The target was a DNA-binding transcriptional regulator of the CsgD family from Sphingomonas, or possibly one domain of it. The site was a short loop and the helices around it, where leucines sat among acidic and basic side chains.

Target sequence: MGMGDASPHPRDDNALTEREKTTLRLLLAGHDAKSIARELELSVHTVNERLRDARRKLGVASSREAARRLAAS

The starting binder, an antibody Fv: VH: EVQLEESGGGLVTPGGSLRLSCAASGYTFRSYLMSWVRQTPEKRLEWVAFISKRTGEISYPDTVKGRFTISRDDAKNTLYLQMSSLQSEDTAMYYCTRTENYKMDYWGRGTTLTVSS VL: QAVVTQESALTTSPGETVTLTCRSSTGAVTDGNFANWVQEKPDHLFTGLIGATNKRVAGVPVRFSGSLIGGKAALTITGAQTEDEAIYFCALQYDDTWVFGGGTKLTVL

Binder residues are labelled HC (heavy chain) or LC (light chain), unlabelled residues belong to the target, and numbering is sequential along each chain. All structures and outcomes here were computed predictions, not measurements. Each step mutated the best design so far, and only improvements were carried forward.

Step 1 combined HC S52I in CDR-H2 with HC N101P in CDR-H3, where the old residues grazed Leu40 and Glu41, respectively. Predicted affinity fell sharply. No reliable binding pose emerged, perhaps because isoleucine crowded the site or proline distorted its loop.

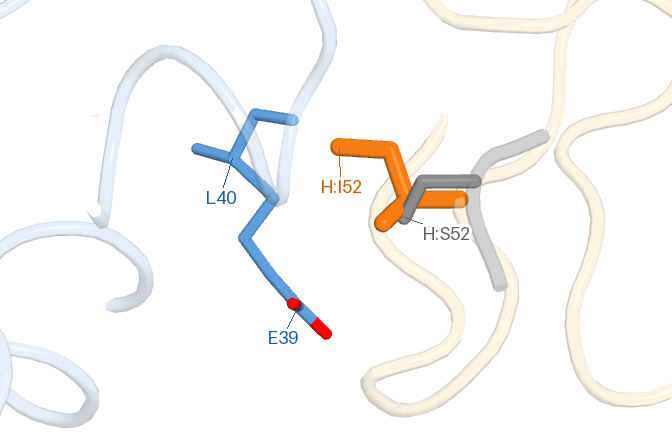
HC S52I overlaid on the earlier pose, with the old side chain gray, the new one orange, and target residues Glu39 and Leu40 blue. Here and below, any dashes link polar atoms that lie close in one sampled model; the text goes by what most predictions agree on, which may be fewer bonds.

Step 2 paired HC T99V in CDR-H3 with LC G32S in CDR-L1, at positions that brushed Glu41 and Ser43. The modelled interface held steady. Both new residues stayed on its margin, apparently with little to gain or lose.

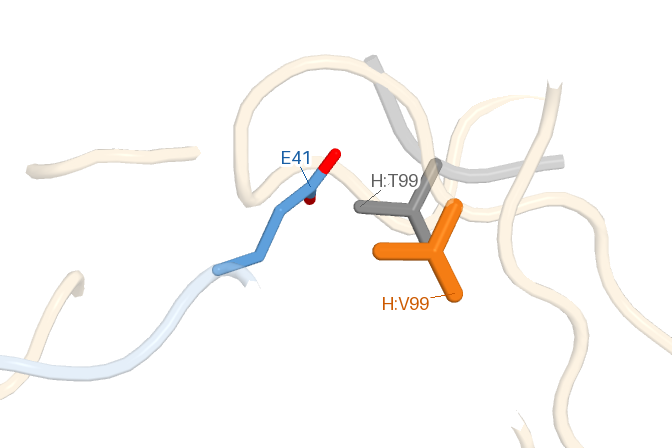
HC T99V beside Glu41.

Step 3 tried HC Y102W and LC D96Q. HC Tyr102, in CDR-H3, hydrogen-bonded to the backbone of Ala37 and Leu42, bonded to Glu41 through its own backbone, and lay against Glu41 and Leu42. LC Asp96, in CDR-L3, formed salt bridges with Arg19 and Arg50. The variant was a much poorer predicted binder. Tryptophan rested on Ala37, Arg38 and Glu41 but lacked the bonds to Ala37 and Leu42, while glutamine traded the salt bridges for a hydrogen bond to Arg19. Either loss could have mattered.

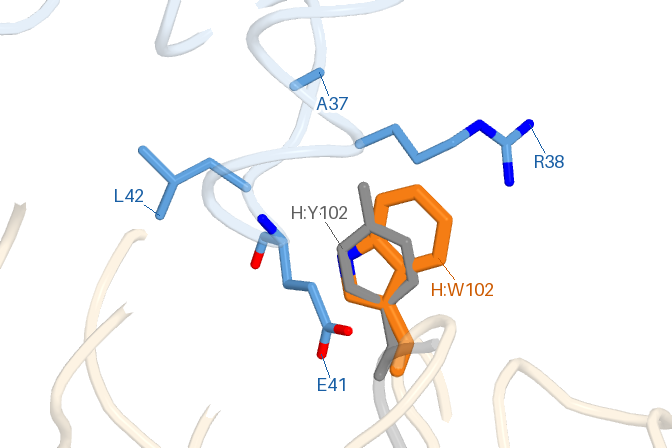
HC Y102W with Ala37, Arg38, Glu41 and Leu42.

In step 4, HC T99Y came with LC Q93H. The threonine skimmed Glu41, while the CDR-L3 glutamine bonded to the Glu41 backbone and touched Leu42. The modelled interface deteriorated badly, leaving no dependable pose. Two new rings may have overcrowded the target's loop.

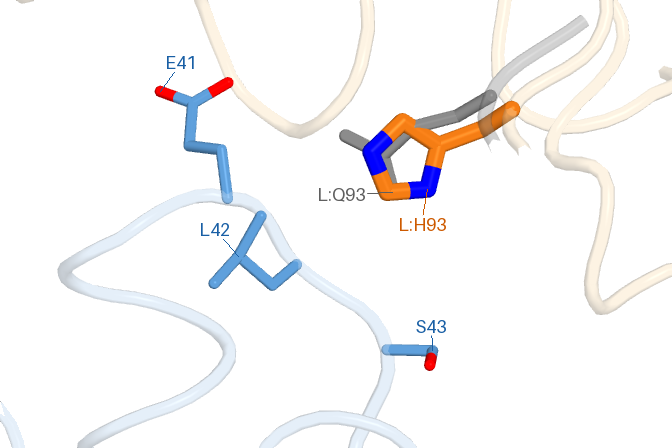
LC Q93H overlaid on the earlier pose, near Glu41, Leu42 and Ser43.

Step 5 joined HC G56N, at a CDR-H2 position without steady contact, to HC Y102F, at the tyrosine bonded to Ala37 and Leu42. Predicted affinity dropped steeply, and the pose became uncertain. Phenylalanine's missing hydroxyl was a plausible cause, though replacing a flexible glycine could also have hurt.

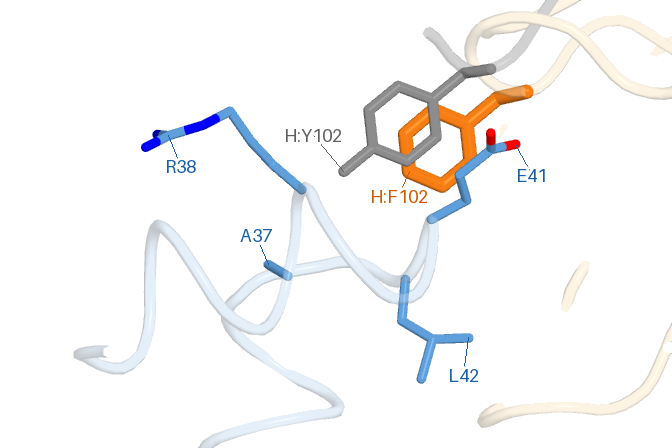
HC Y102F with Ala37, Arg38, Glu41 and Leu42.

Step 6 made HC R54Y and HC E57N in CDR-H2. The arginine had paired with Glu39, and the glutamate with Arg50 while touching Leu40. This was a far poorer predicted binder. Both salt bridges became hydrogen bonds, and tyrosine's packing against Leu26, Glu39 and Leu40 apparently could not replace the charge pairing.

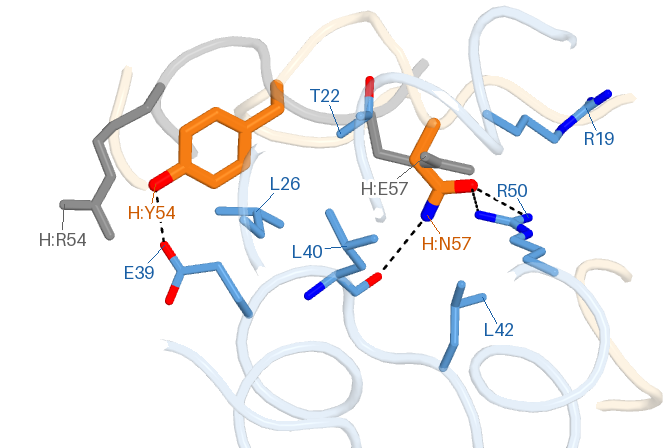
HC R54Y and HC E57N with Leu26, Glu39, Leu40 and Arg50.

Step 7, HC S59R, changed a CDR-H2 serine with no steady partner. Predicted affinity fell a long way, and no trustworthy pose remained. A long, positive side chain may have been unwelcome near Arg19 and Arg50.

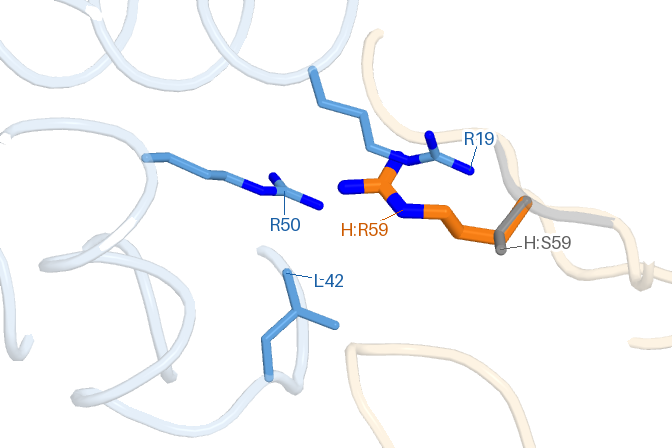
HC S59R overlaid on the earlier pose, near Arg19, Leu42 and Arg50.

Step 8, HC L33H, replaced a CDR-H1 leucine resting on Glu41. The modelled interface deteriorated. Histidine bonded to the Glu39 backbone and touched Leu40 and Glu41, and the HC Ile58 backbone reached Arg19, while LC Gln93 left Leu42. These contacts did not readily explain the decline.

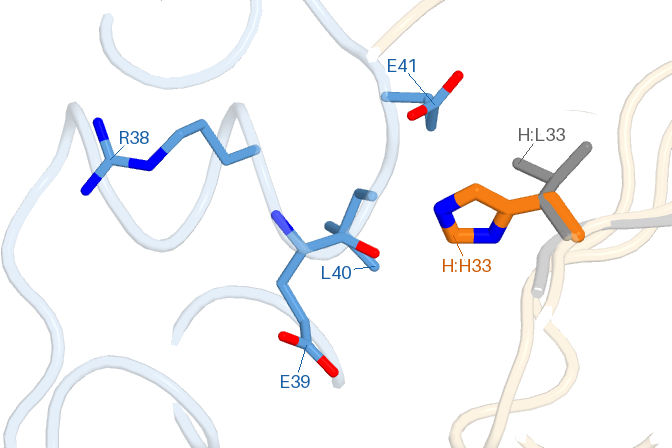
HC L33H with Glu39, Leu40 and Glu41.

Step 9 tested HC E57R, at Arg50's salt-bridge partner, with LC D95N, at a CDR-L3 aspartate bonded to Thr46 and close to the like-charged Glu49. Predicted affinity plunged, and the binder could not be placed reliably. Repulsion from Arg50 was a likely contributor, although the charge reversal was not tested alone.

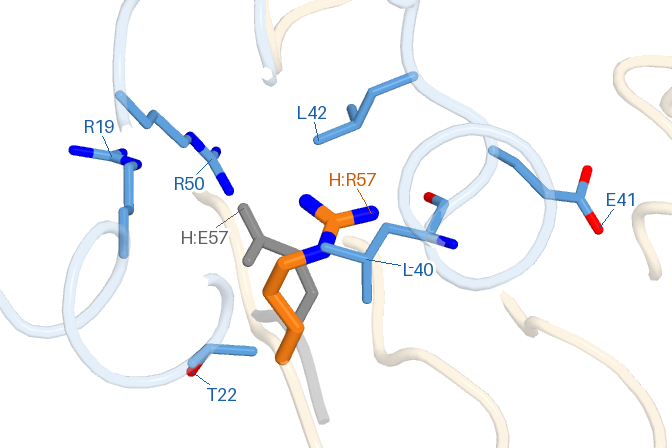
HC E57R overlaid on the earlier pose, near Arg19, Leu40 and Arg50.

Step 10, HC I58K, changed a CDR-H2 isoleucine with no lasting target contact. Predicted affinity rose sharply, making this the best design so far. The lysine's backbone bonded to Arg19, and HC Lys53 bonded to the Glu39 backbone. The loop may have settled more favorably, but the Arg19 bond had also appeared in steps 6 and 8, so it was an incomplete explanation.

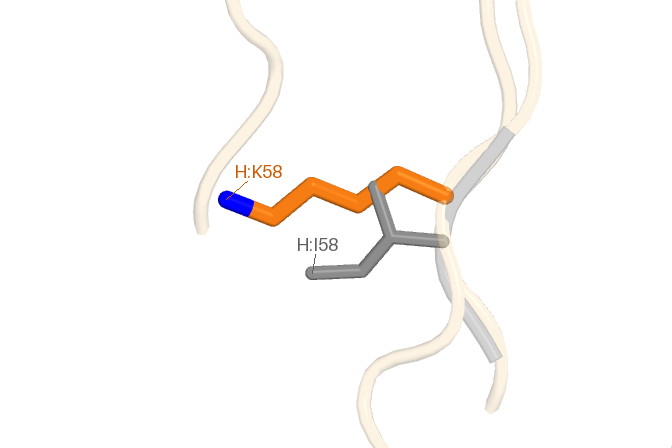
HC I58K, with no target residue close enough to draw.

Step 11 brought HC R54M and HC E57D to the partners of Glu39 and Arg50. The modelled interface deteriorated greatly. Aspartate paired with both Arg19 and Arg50, and methionine lay against Thr22, Leu26 and Leu40, but the Glu39 salt bridge vanished. HC Lys53 also lost a salt bridge to Glu41, and HC Tyr102 its packing on Leu42, suggesting a costly shift in pose.

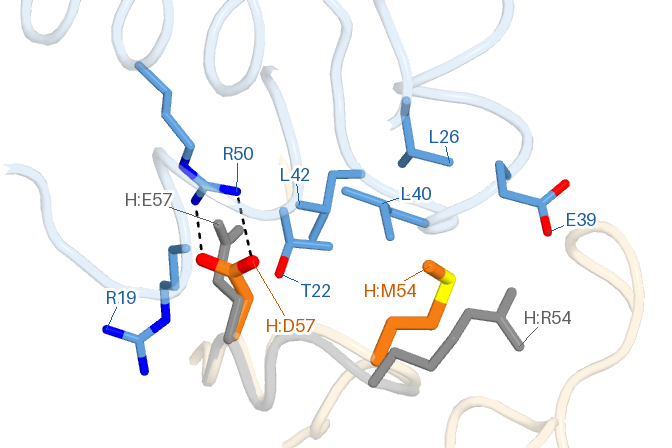
HC R54M and HC E57D near Arg19, Glu39, Leu40 and Arg50, with the old binder overlaid on the new pose.

Step 12 combined HC T55V, at a CDR-H2 threonine against Thr22 and Leu26, with HC E100R, at a CDR-H3 glutamate grazing Glu41. The result was a better predicted binder, and both mutations were kept. Valine held on to Thr22 and HC Glu57 regained Leu40, though HC Lys53 lost its bonds to Glu39 and Glu41. Arginine still only grazed Glu41 but may have eased repulsion there; neither mutation was tested alone.

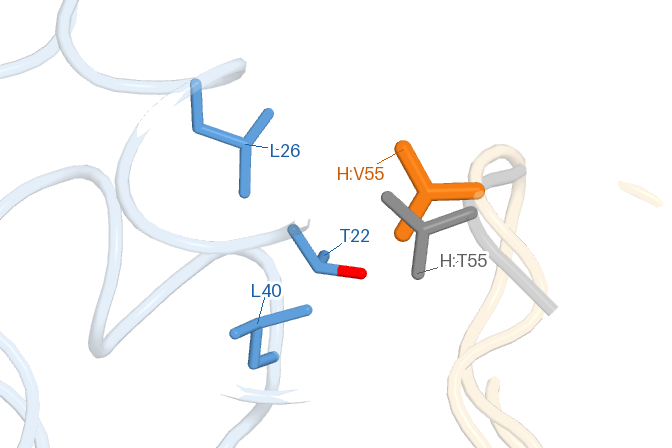
HC T55V with Thr22, Leu26 and Leu40.

Step 13 applied HC Y102R and LC D95S to the tyrosine gripping the target's backbone and the aspartate bonded to Thr46. Predicted affinity was about unchanged. Arginine reproduced the bonds to Ala37, Leu42 and Glu41, suggesting that these mattered more than the ring. Serine gave up the Thr46 bond but removed the like charge near Glu49, possibly an even trade.

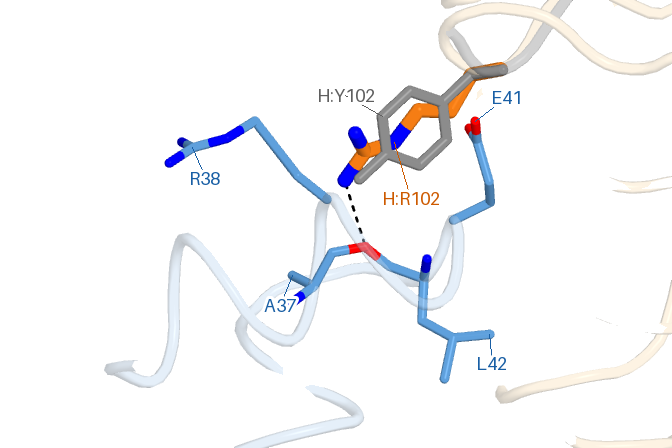
HC Y102R with Ala37, Arg38, Glu41 and Leu42.

In step 14, HC Y102N altered the same tyrosine, and LC D96S the partner of Arg19 and Arg50. A much poorer predicted binder resulted. Asparagine bonded only to Glu41, probably being too short to reach farther, and serine offered Arg19 a hydrogen bond but no opposite charge.

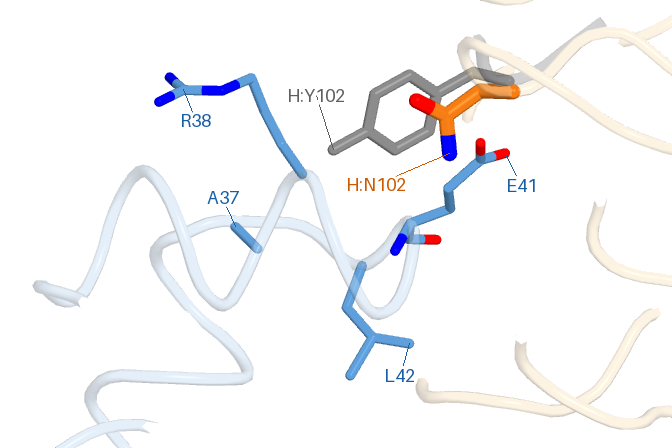
HC Y102N with Ala37, Arg38, Glu41 and Leu42.

Step 15 paired HC G56D, at the partnerless glycine, with HC E57D, at the glutamate contacting Leu40 and Arg50. Predicted affinity fell heavily. HC Asp57 kept both contacts and HC Asp56 brushed Glu18 and Thr22, but LC Phe34 came away from Leu42 and Ser43. The shorter acid or the loss of glycine may have tilted the binder.

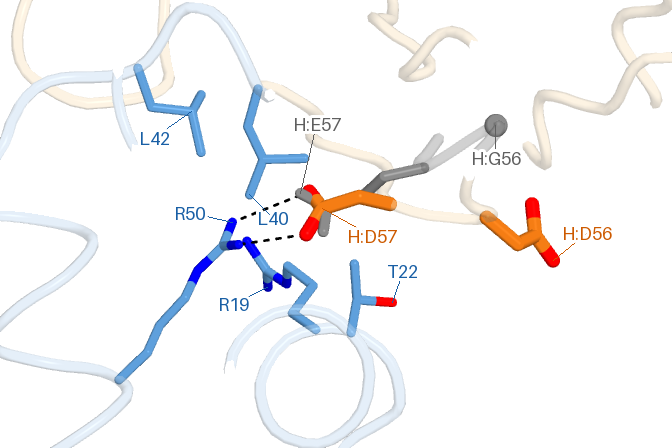
HC G56D and HC E57D with Thr22, Leu40 and Arg50.

Step 16 tried HC Y102L, at the backbone-binding tyrosine, and LC F34S, at the CDR-L1 ring covering Leu42 and Ser43. The modelled interface deteriorated severely. Leucine preserved the packing but could not hydrogen-bond to Ala37 or Leu42, serine scarcely reached Ser43, and HC Glu57 lost Arg50. Both chains probably held the target's loop less well.

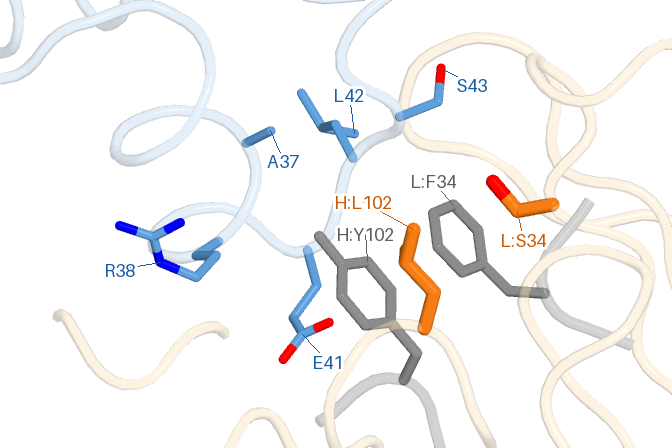
HC Y102L and LC F34S with Ala37, Glu41, Leu42 and Ser43.

Step 17 made HC F50Y and HC S52T in CDR-H2, where the old residues lightly touched Leu42 and Leu40, respectively. The modelled interface improved, and both mutations stayed. Tyrosine remained marginal, while threonine settled against Leu40, plausibly through its extra methyl group. HC Lys58 recovered its backbone bond to Arg19, and LC Gln93 left Leu42. The gain could not be assigned to either mutation alone.

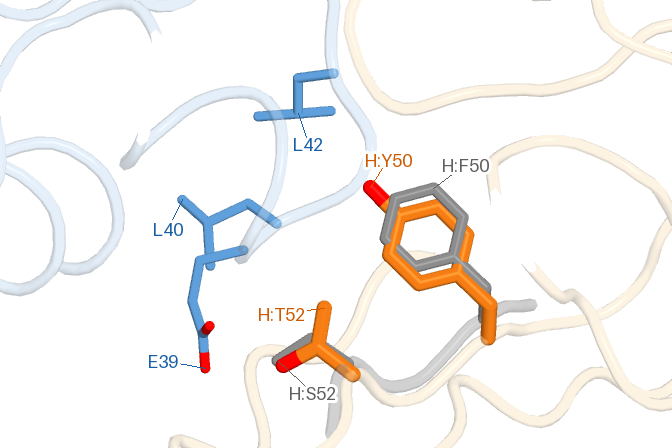
HC F50Y and HC S52T with Glu39, Leu40 and Leu42.

That design was the best overall and a far better predicted binder than the start. It carried F50Y, S52T, T55V, I58K and E100R, all on the HC.

Final design: VH: EVQLEESGGGLVTPGGSLRLSCAASGYTFRSYLMSWVRQTPEKRLEWVAYITKRVGEKSYPDTVKGRFTISRDDAKNTLYLQMSSLQSEDTAMYYCTRTRNYKMDYWGRGTTLTVSS VL: QAVVTQESALTTSPGETVTLTCRSSTGAVTDGNFANWVQEKPDHLFTGLIGATNKRVAGVPVRFSGSLIGGKAALTITGAQTEDEAIYFCALQYDDTWVFGGGTKLTVL

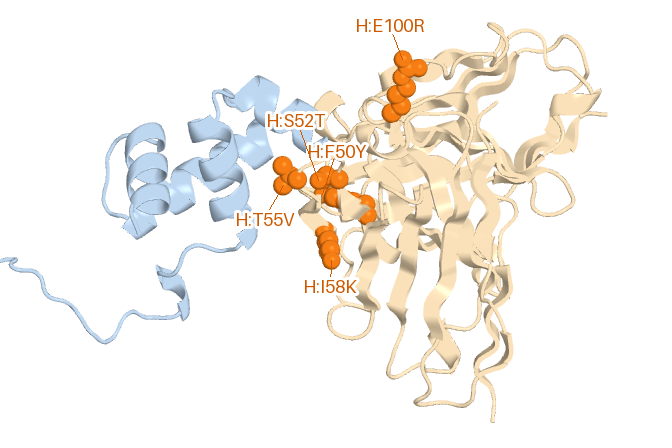
The final complex, with the target pale blue, the binder pale orange and the mutated side chains as orange spheres.

The predictions favored a binder that held the target's Glu41–Ser43 loop and matched the charges around it. HC position 102 seemed to need a long hydrogen-bond donor reaching the backbone of Ala37 and Leu42: tyrosine, or arginine in the one pairing tried. HC Leu33, LC Phe34 and LC Gln93 supported that grip. Nearby, the favored designs kept HC Arg54 opposite Glu39, HC Glu57 opposite Arg50, and LC Asp96 paired with Arg19 and Arg50.

Predicted gains came around this core, from lysine at HC 58 and from pairs that included small branched residues against Leu40 and Thr22. The changes to avoid appeared to be removing the salt bridges, shortening HC Glu57, replacing HC Gly56, putting arginine at HC 59 or histidine at HC 33, and crowding the target's loop. Most were tried only in pairs, so their individual costs remained uncertain.